Reading the interface of a minibinder for a bacterial methyltransferase domain

The starting design is a 68-residue, three-helix minibinder set against a bacterial methyltransferase type 12 domain-containing protein. The structures and every effect on binding described here come from computation, so they are plausible estimates and not measurements.

Target sequence: MTYAVNNWLGAVVAANYLATRSSFQILEIGAGAGSGSEILLRFLNERGLLGRLQRYLITEPNAFFRRRGQRELAQRYSDLPLEWSSLDMNQPWDTQGIVPGEFTLVYGVNVLHVARDLLFSLRQARKALAPDGWLVISECVRPCLNQPMYPELVFQILDSFTEVDTDPEFRPNPGFLTADHWRNAFQRAGFKRTEVKPELDRIREIYPHFFTGAICGRS

Starting binder: MDFEELRSVIRELKEWARAQKLSESEQQILANIFMELLEAAMEAGDLDLEEIKEEAKEKFLERKKKEQ

Co-folded model of the target and the binder:
């Protein structure tokens, strides 16, 4: 299922960045009911990294999903410094309790492609990052500009999916973007380094229908 | 898969969701149900988008009734 691959890929990539740090704080945006959060915590646990976790601020604006996620994760990870809050990625983050420069990792699974103003939200994420911190987002990534994917047609059921601002250079369409458009958006948002994982052209030689990517930006 | 037929079916589902006054979270649940049914039909090699549309509505309404 598409969500499982996004959660897995995001978690592997994020855990690899966090493994280089002696301690870390995580901000997650658009966590839904916490399925991505749970997979990341599982991978951190398997790698013996949970002792380095100083804070994991899990945010989701929808109270229904947020309350469900809080209940399910609290039962499993009661000893961890997990916090749950609301964050609208389309409004200034520092007015919503996000301290600039605080987080080692900002993390989002299947969320930033619906930011109304993509550069605004990317810049907010960059401002939340500590020096040399990483934004990691896991997204469905188009193979090319003129080839939409079937999941993005299905998700047009949601009003928020198409109500976004576009730009011909980094966001030519609502919905899913190519890797090059994501790189452009990250560069315009001021990230010093951008990485896309896995190497999508190479993985698609083995799995032609593979459309998941982690887009990563260093502050 | 016929993307024009998929667009048409999704447009109909969106109109139905609006008529039902579904919240954003309910829209997400409906989309997830449709996606699961679509992917199962694709794997089975027996793709009928109209049938998937009607089944998605039924499964959504059943879930909503259970939560009441």
């Amino acid at each position: 299922m598409t969500y499982a691959v996004n959660n897995w890929l995001g978690a592997v990539v994020a855990a690899n960045y966090l493994a280089t740090r002696s301690s870390f704080q995580i901000l997650e945006i658009g966590a839904g009911a916490g399925s991505g959060s749970e997979i990341l915590l599982r991978f951190l646990n398997e790698r013996g990294l949970l002792g380095r976790l100083q804070r994991y601020l899990i945010t989701e604006p929808n109270a229904f999903f947020r309350r469900r996620g809080q209940r399910e994760l609290a039962q499993r990870y009661s000893d961890l410094p997990l916090e749950w809050s609301s964050l609208d990625m389309n409004q200034p983050w520092d007015t919503q309790g996000i301290v600039p420069g605080e987080f080692t990792l900002v993390y989002g699974v299947n969320v930033l492609h619906v930011a109304r103003d993509l550069l605004f939200s990317l810049r907010q994420a960059r401002k939340a990052l500590a020096p040399d911190g990483w934004l990691v987002i896991s997204e469905c990534v188009r193979p090319c500009l003129n080839q939409p994917m079937y999941p993005e047609l299905v998700f047009q059921i949601l009003d928020s999916f198409t109500e976004v601002d576009t730009d011909p250079e980094f966001r030519p369409n609502p919905g899913f973007l190519t890797a090059d458009h994501w790189r452009n958006a990250f560069q315009r948002a001021g990230f010093k380094r951008t990485e896309v994982k896995p190497e999508l052209d190479r993985i698609r030689e083995i799995y032609p229908h593979f459309f998941t990517g982690a887009i990563c930006g260093r502050s | 898969m016929d993307f024009e037929e998929l667009r048409s079916v999704i447009r109909e589902l969106k109109e139905w969701a609006r008529a039902q006054k579904l919240s954003e979270s309910e829209q997400q649940i409906l989309a997830n149900i449709f996606m699961e049914l679509l992917e199962a039909a694709m794997e089975a090699g027996d793709l009928d988008l109209e049938e998937i549309k009607e089944e998605a509505k039924e499964k959504f309404l059943e879930r909503k009734k259970k939560e009441q």

The binder lays its first two helices over a largely hydrophobic stretch of the target, from Y150 to L158. Helix 1 contributes F3, L6, I10 and L13, and helix 2 adds A31, F34, M35, L38 and M42. At one end, binder R18 and Q27 meet target D159. At the other, binder E39 hydrogen-bonds to target T2 and Y150. Helix 2 also reaches target Y3 and F65. Each variant is compared with the current lead, which at first is this design.

The binder bearing F3Y is predicted to engage the target about as tightly as the current lead. In helix 1, either ring rests against target M149, Y150 and L153, and tyrosine adds a hydrogen bond to the backbone of Y150. That bond may only repay the cost of taking the hydroxyl away from water. The change is not kept.

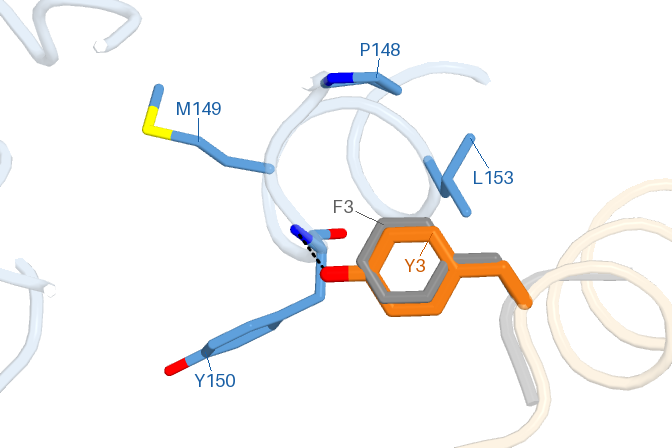
F3Y beside target P148, M149, Y150 and L153, with the old side chain in gray, the new one in orange and target residues in blue. Throughout, dashed lines are the polar contacts of just the one model drawn; the text follows the consensus of the predictions, so the two can differ.

Next comes E39Y, in helix 2, which hurts predicted binding. Glutamate hydrogen-bonds to target T2 and Y150, whereas tyrosine finds no lasting contact. Binder K14 gains a contact with target Q156, but binder F3, Q28 and M35 each lose one. A bulky ring seems a poor substitute for a carboxylate here, so E39 stays.

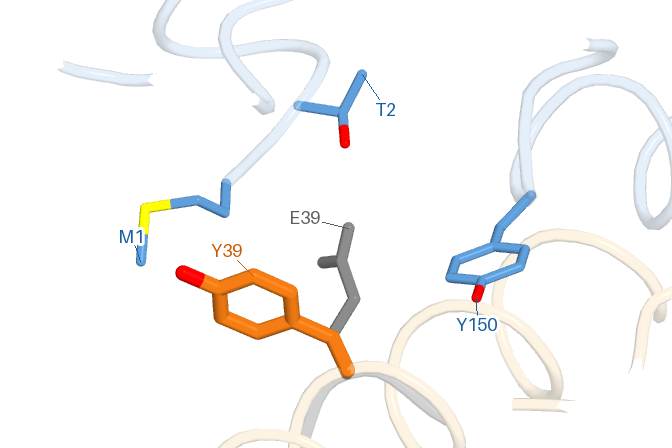
E39Y with target M1, T2 and Y150.

With R7E, computed affinity holds roughly steady. Both side chains lie against target L153 from helix 1, and in the variant binder E39 also touches target M1. Since reversing the charge matters so little, the contact probably uses the hydrocarbon part of the side chain. The lead keeps R7.

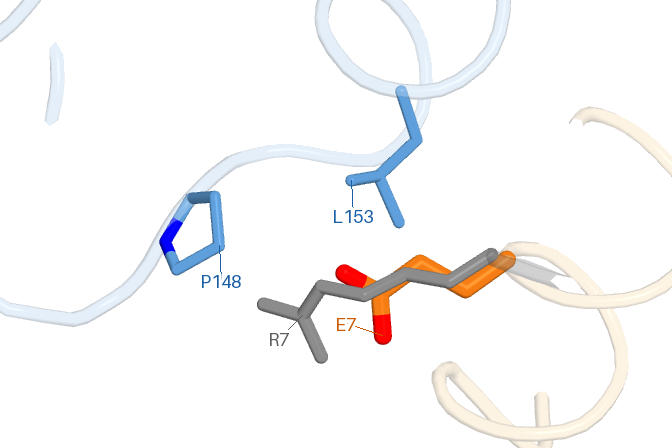
R7E with target P148 and L153.

Should E24L be made, recognition of the target is expected to stay much the same. This helix 2 glutamate only grazes target S160, while leucine settles against L158 and S160. The added nonpolar contact brings no clear gain, and the change is set aside.

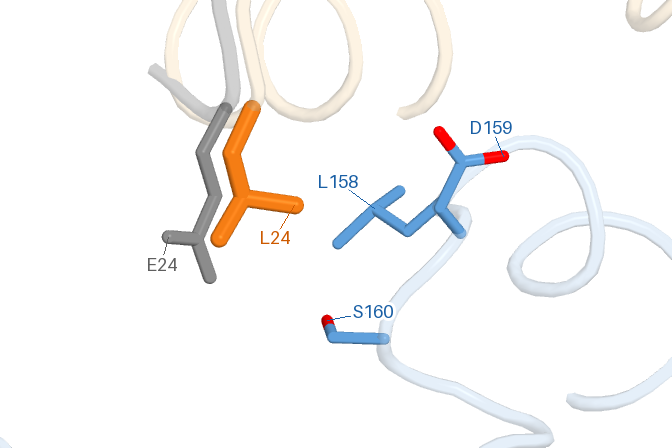
E24L with target L158, D159 and S160.

For L61E, predicted binding moves neither up nor down to any clear degree. Neither leucine nor glutamate makes sustained contact with the target from this helix 3 position, which probably explains the indifference. L61 remains.

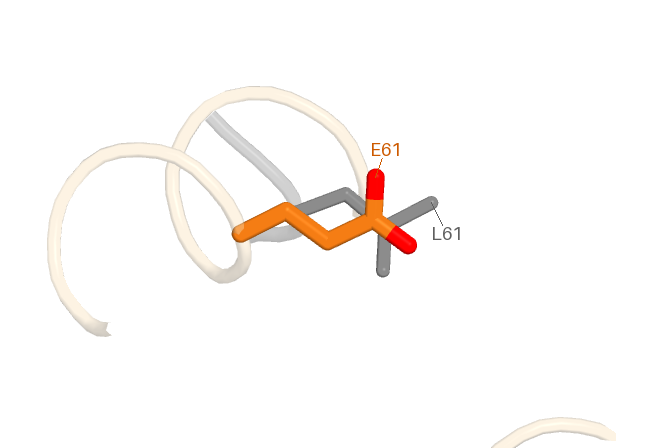
L61E, with no target residue near enough to be drawn.

The change L38I leaves the modelled hold on the target about as it was. Leucine and isoleucine both press against target Y150 from helix 2, so the ring appears content with either branching pattern. The lead is unchanged.

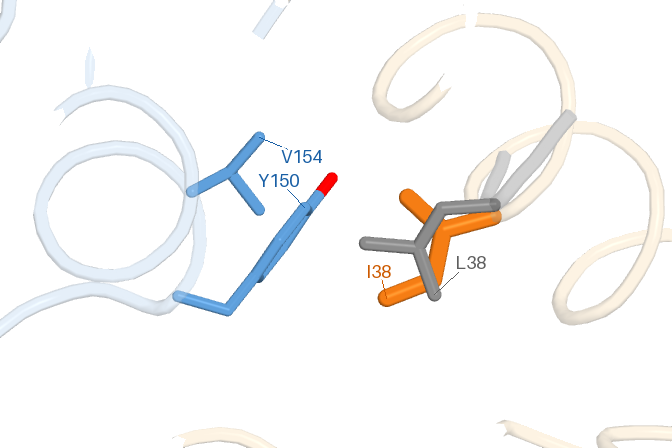
L38I with target Y150 and V154.

Carrying E36D, the binder is expected to bind about as well as the current lead. Glutamate in helix 2 leans on target M1, and the shorter aspartate hardly reaches it. That contact seems to be worth little, and the change is not adopted.

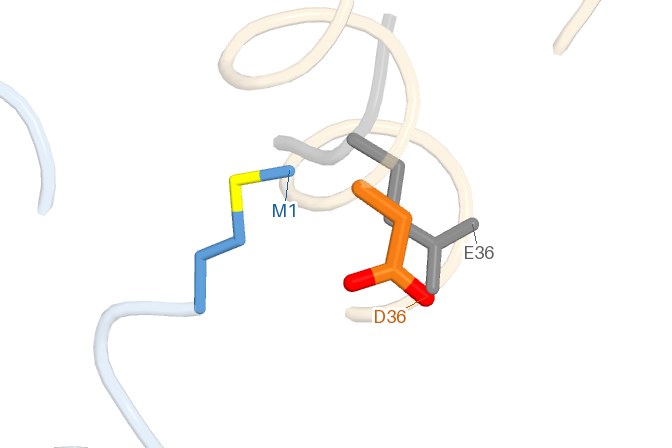
E36D with target M1.

L13M neither helps nor hurts computed binding appreciably. Methionine takes over leucine's contact with target I157, and its helix 1 neighbor K14 comes to rest against target Q156. One medium-sized hydrophobic side chain apparently serves as well as the other, and L13 stays.

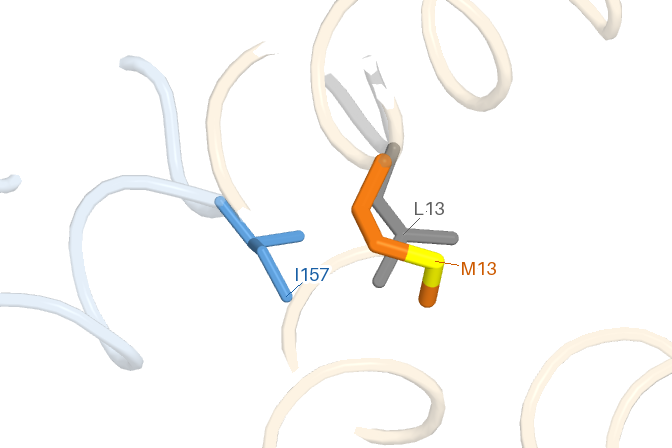
L13M with target I157.

When S25A is introduced, predicted affinity rises. Serine and alanine both sit against target F65, and elsewhere binder F3 picks up target P148. The contacts do not fully explain the gain. A methyl group may suit the aromatic ring better than a hydroxyl does, and alanine's stronger helix preference may steady helix 2. This variant becomes the current lead.

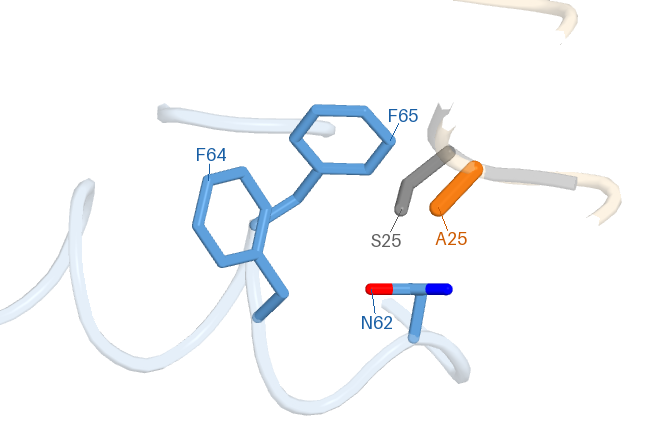
S25A with target N62, F64 and F65.

If Q27K is added, recognition is predicted to improve. Glutamine in helix 2 touches target L158 and hydrogen-bonds to the side chain and backbone of D159. Lysine lies along both I157 and L158 and forms a salt bridge with D159. The likely advantage is that its long hydrocarbon stem covers the hydrophobic residues while its positive tip meets the acid. Binder E24 also gains hydrogen bonds to the backbone of target D159 and S160, although this puts its own negative charge near D159, and binder I29 loses touch with target F64. The current lead now carries S25A/Q27K.

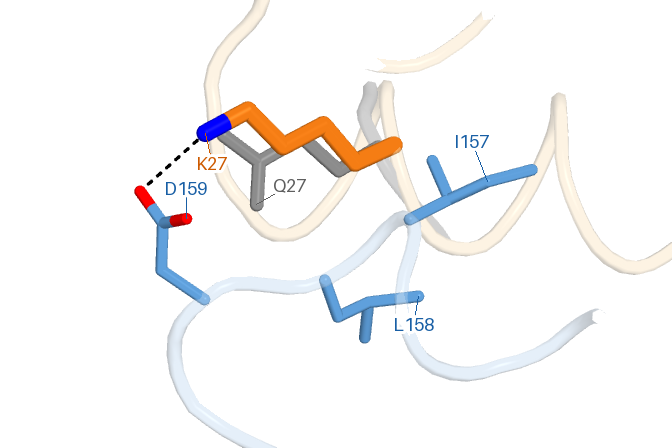
Q27K with target I157, L158 and D159.

For M35W, the computed direction of binding is downward. From the middle of helix 2, methionine fits against target Y150, P151, V154 and F155. Tryptophan keeps these partners and adds T2, but binder L38 loses target Y150, and binder E39 loses its hydrogen bonds to Y150 and the backbone of target M1. The large, rigid ring probably crowds its neighbors out of place, so a side chain can gain contacts while the interface suffers. M35 is retained.

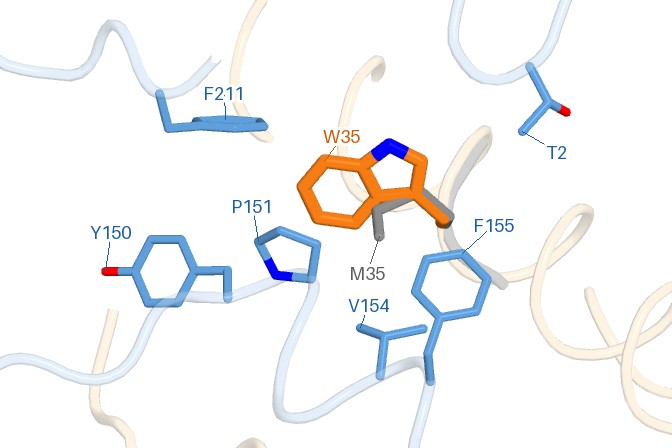
M35W with target T2, Y150, P151, V154, F155 and F211.

E39Y, now made on the S25A/Q27K lead, loosens the predicted hold greatly. Here glutamate hydrogen-bonds to the backbone of target M1 and T2 and to the side chains of T2 and Y150. Tyrosine merely brushes Y150 and P151, and binder M35 again loses its contact with Y150. The penalty may be larger this time because there is a richer network to lose. The variant is dropped.

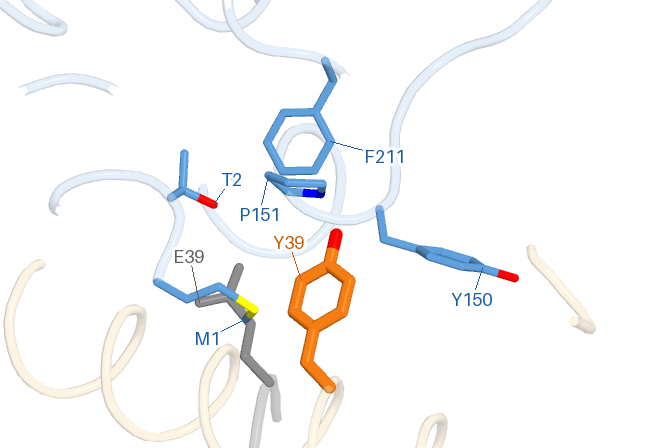
E39Y on the S25A/Q27K lead, with target M1, T2, Y150, P151 and F211.

The binder with E39Q is modelled to engage the target less tightly than the current lead. Glutamine still touches target M1 and hydrogen-bonds to Y150, but the bonds to T2 and the M1 backbone disappear, as does binder F3's contact with target P148. Glutamine is nearly glutamate's shape, so bulk alone cannot explain the losses at this position. The site seems to want a charged carboxylate, with both oxygens able to accept hydrogen bonds. E39 stays.

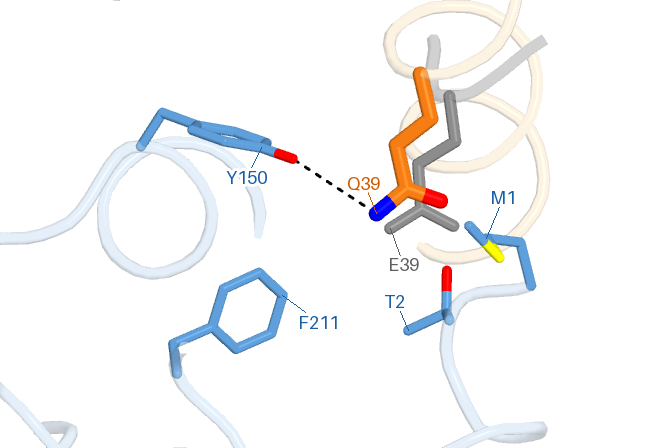
E39Q with target M1, T2, Y150 and F211.

L30I makes no clear difference to predicted binding. Both side chains only skim target I157 from helix 2, so there is presumably little to gain or lose. The change is not carried forward.

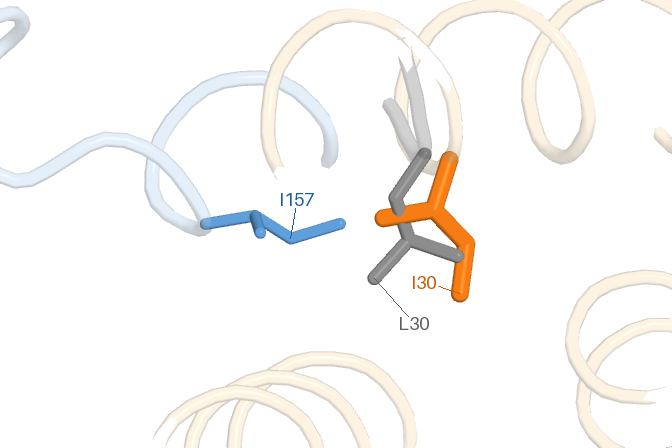
L30I with target I157.

With F60L, expected affinity stays about level. Neither residue holds a contact with the target from helix 3. Elsewhere, binder A25 gains target F64, binder R63 comes near the similarly charged target R68, and binder E24 loses its hydrogen bonds to target D159 and S160. These shifts may offset one another or simply be minor. The lead keeps F60.

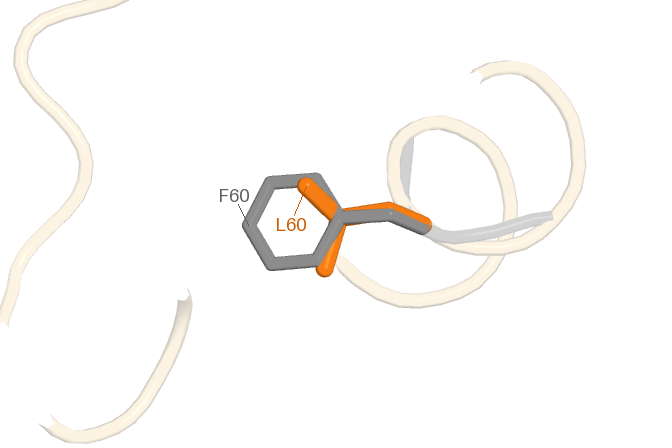
F60L, with no target residue within drawing range.

The best design overall is S25A/Q27K. It is predicted to bind far better than the starting design, and its interface is modelled with confidence.

Final binder: MDFEELRSVIRELKEWARAQKLSEAEKQILANIFMELLEAAMEAGDLDLEEIKEEAKEKFLERKKKEQ

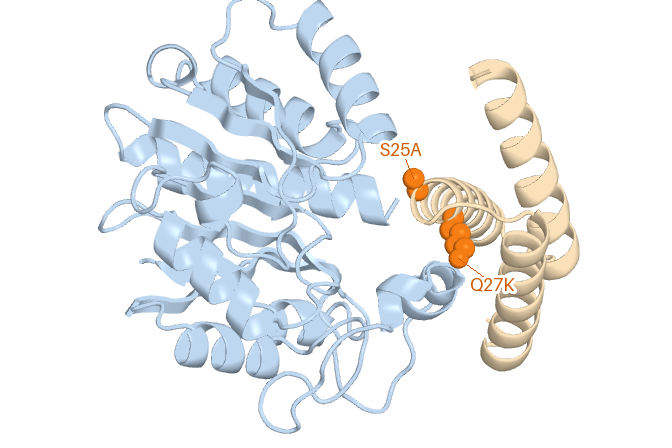
The final complex, with the target in pale blue, the binder in pale orange and the changed side chains, A25 and K27, as orange spheres.

For this target, the predictions favor a continuous hydrophobic face over Y150, L153, V154, F155 and I157. The binder supplies it with F3, L6, I10, L13, A31, F34, M35, L38 and M42. Similar side chains are tolerated at binder positions 3, 13 and 38, while position 35 prefers flexible methionine to tryptophan. The other positions in this face were not varied, so their importance is inferred from contacts alone.

Around that face, the predictions favor glutamate at binder position 39, bonding to target M1, T2 and Y150, and alanine at position 25, against target F65. They also favor lysine at position 27, which crosses target I157 and L158 to join binder K14 and R18 around target D159. The changes to avoid are extra bulk at position 35 and replacing the carboxylate at 39, even with its amide. The substitutions tried at binder positions 7, 24, 30 and 36 and in helix 3 offer no clear predicted benefit.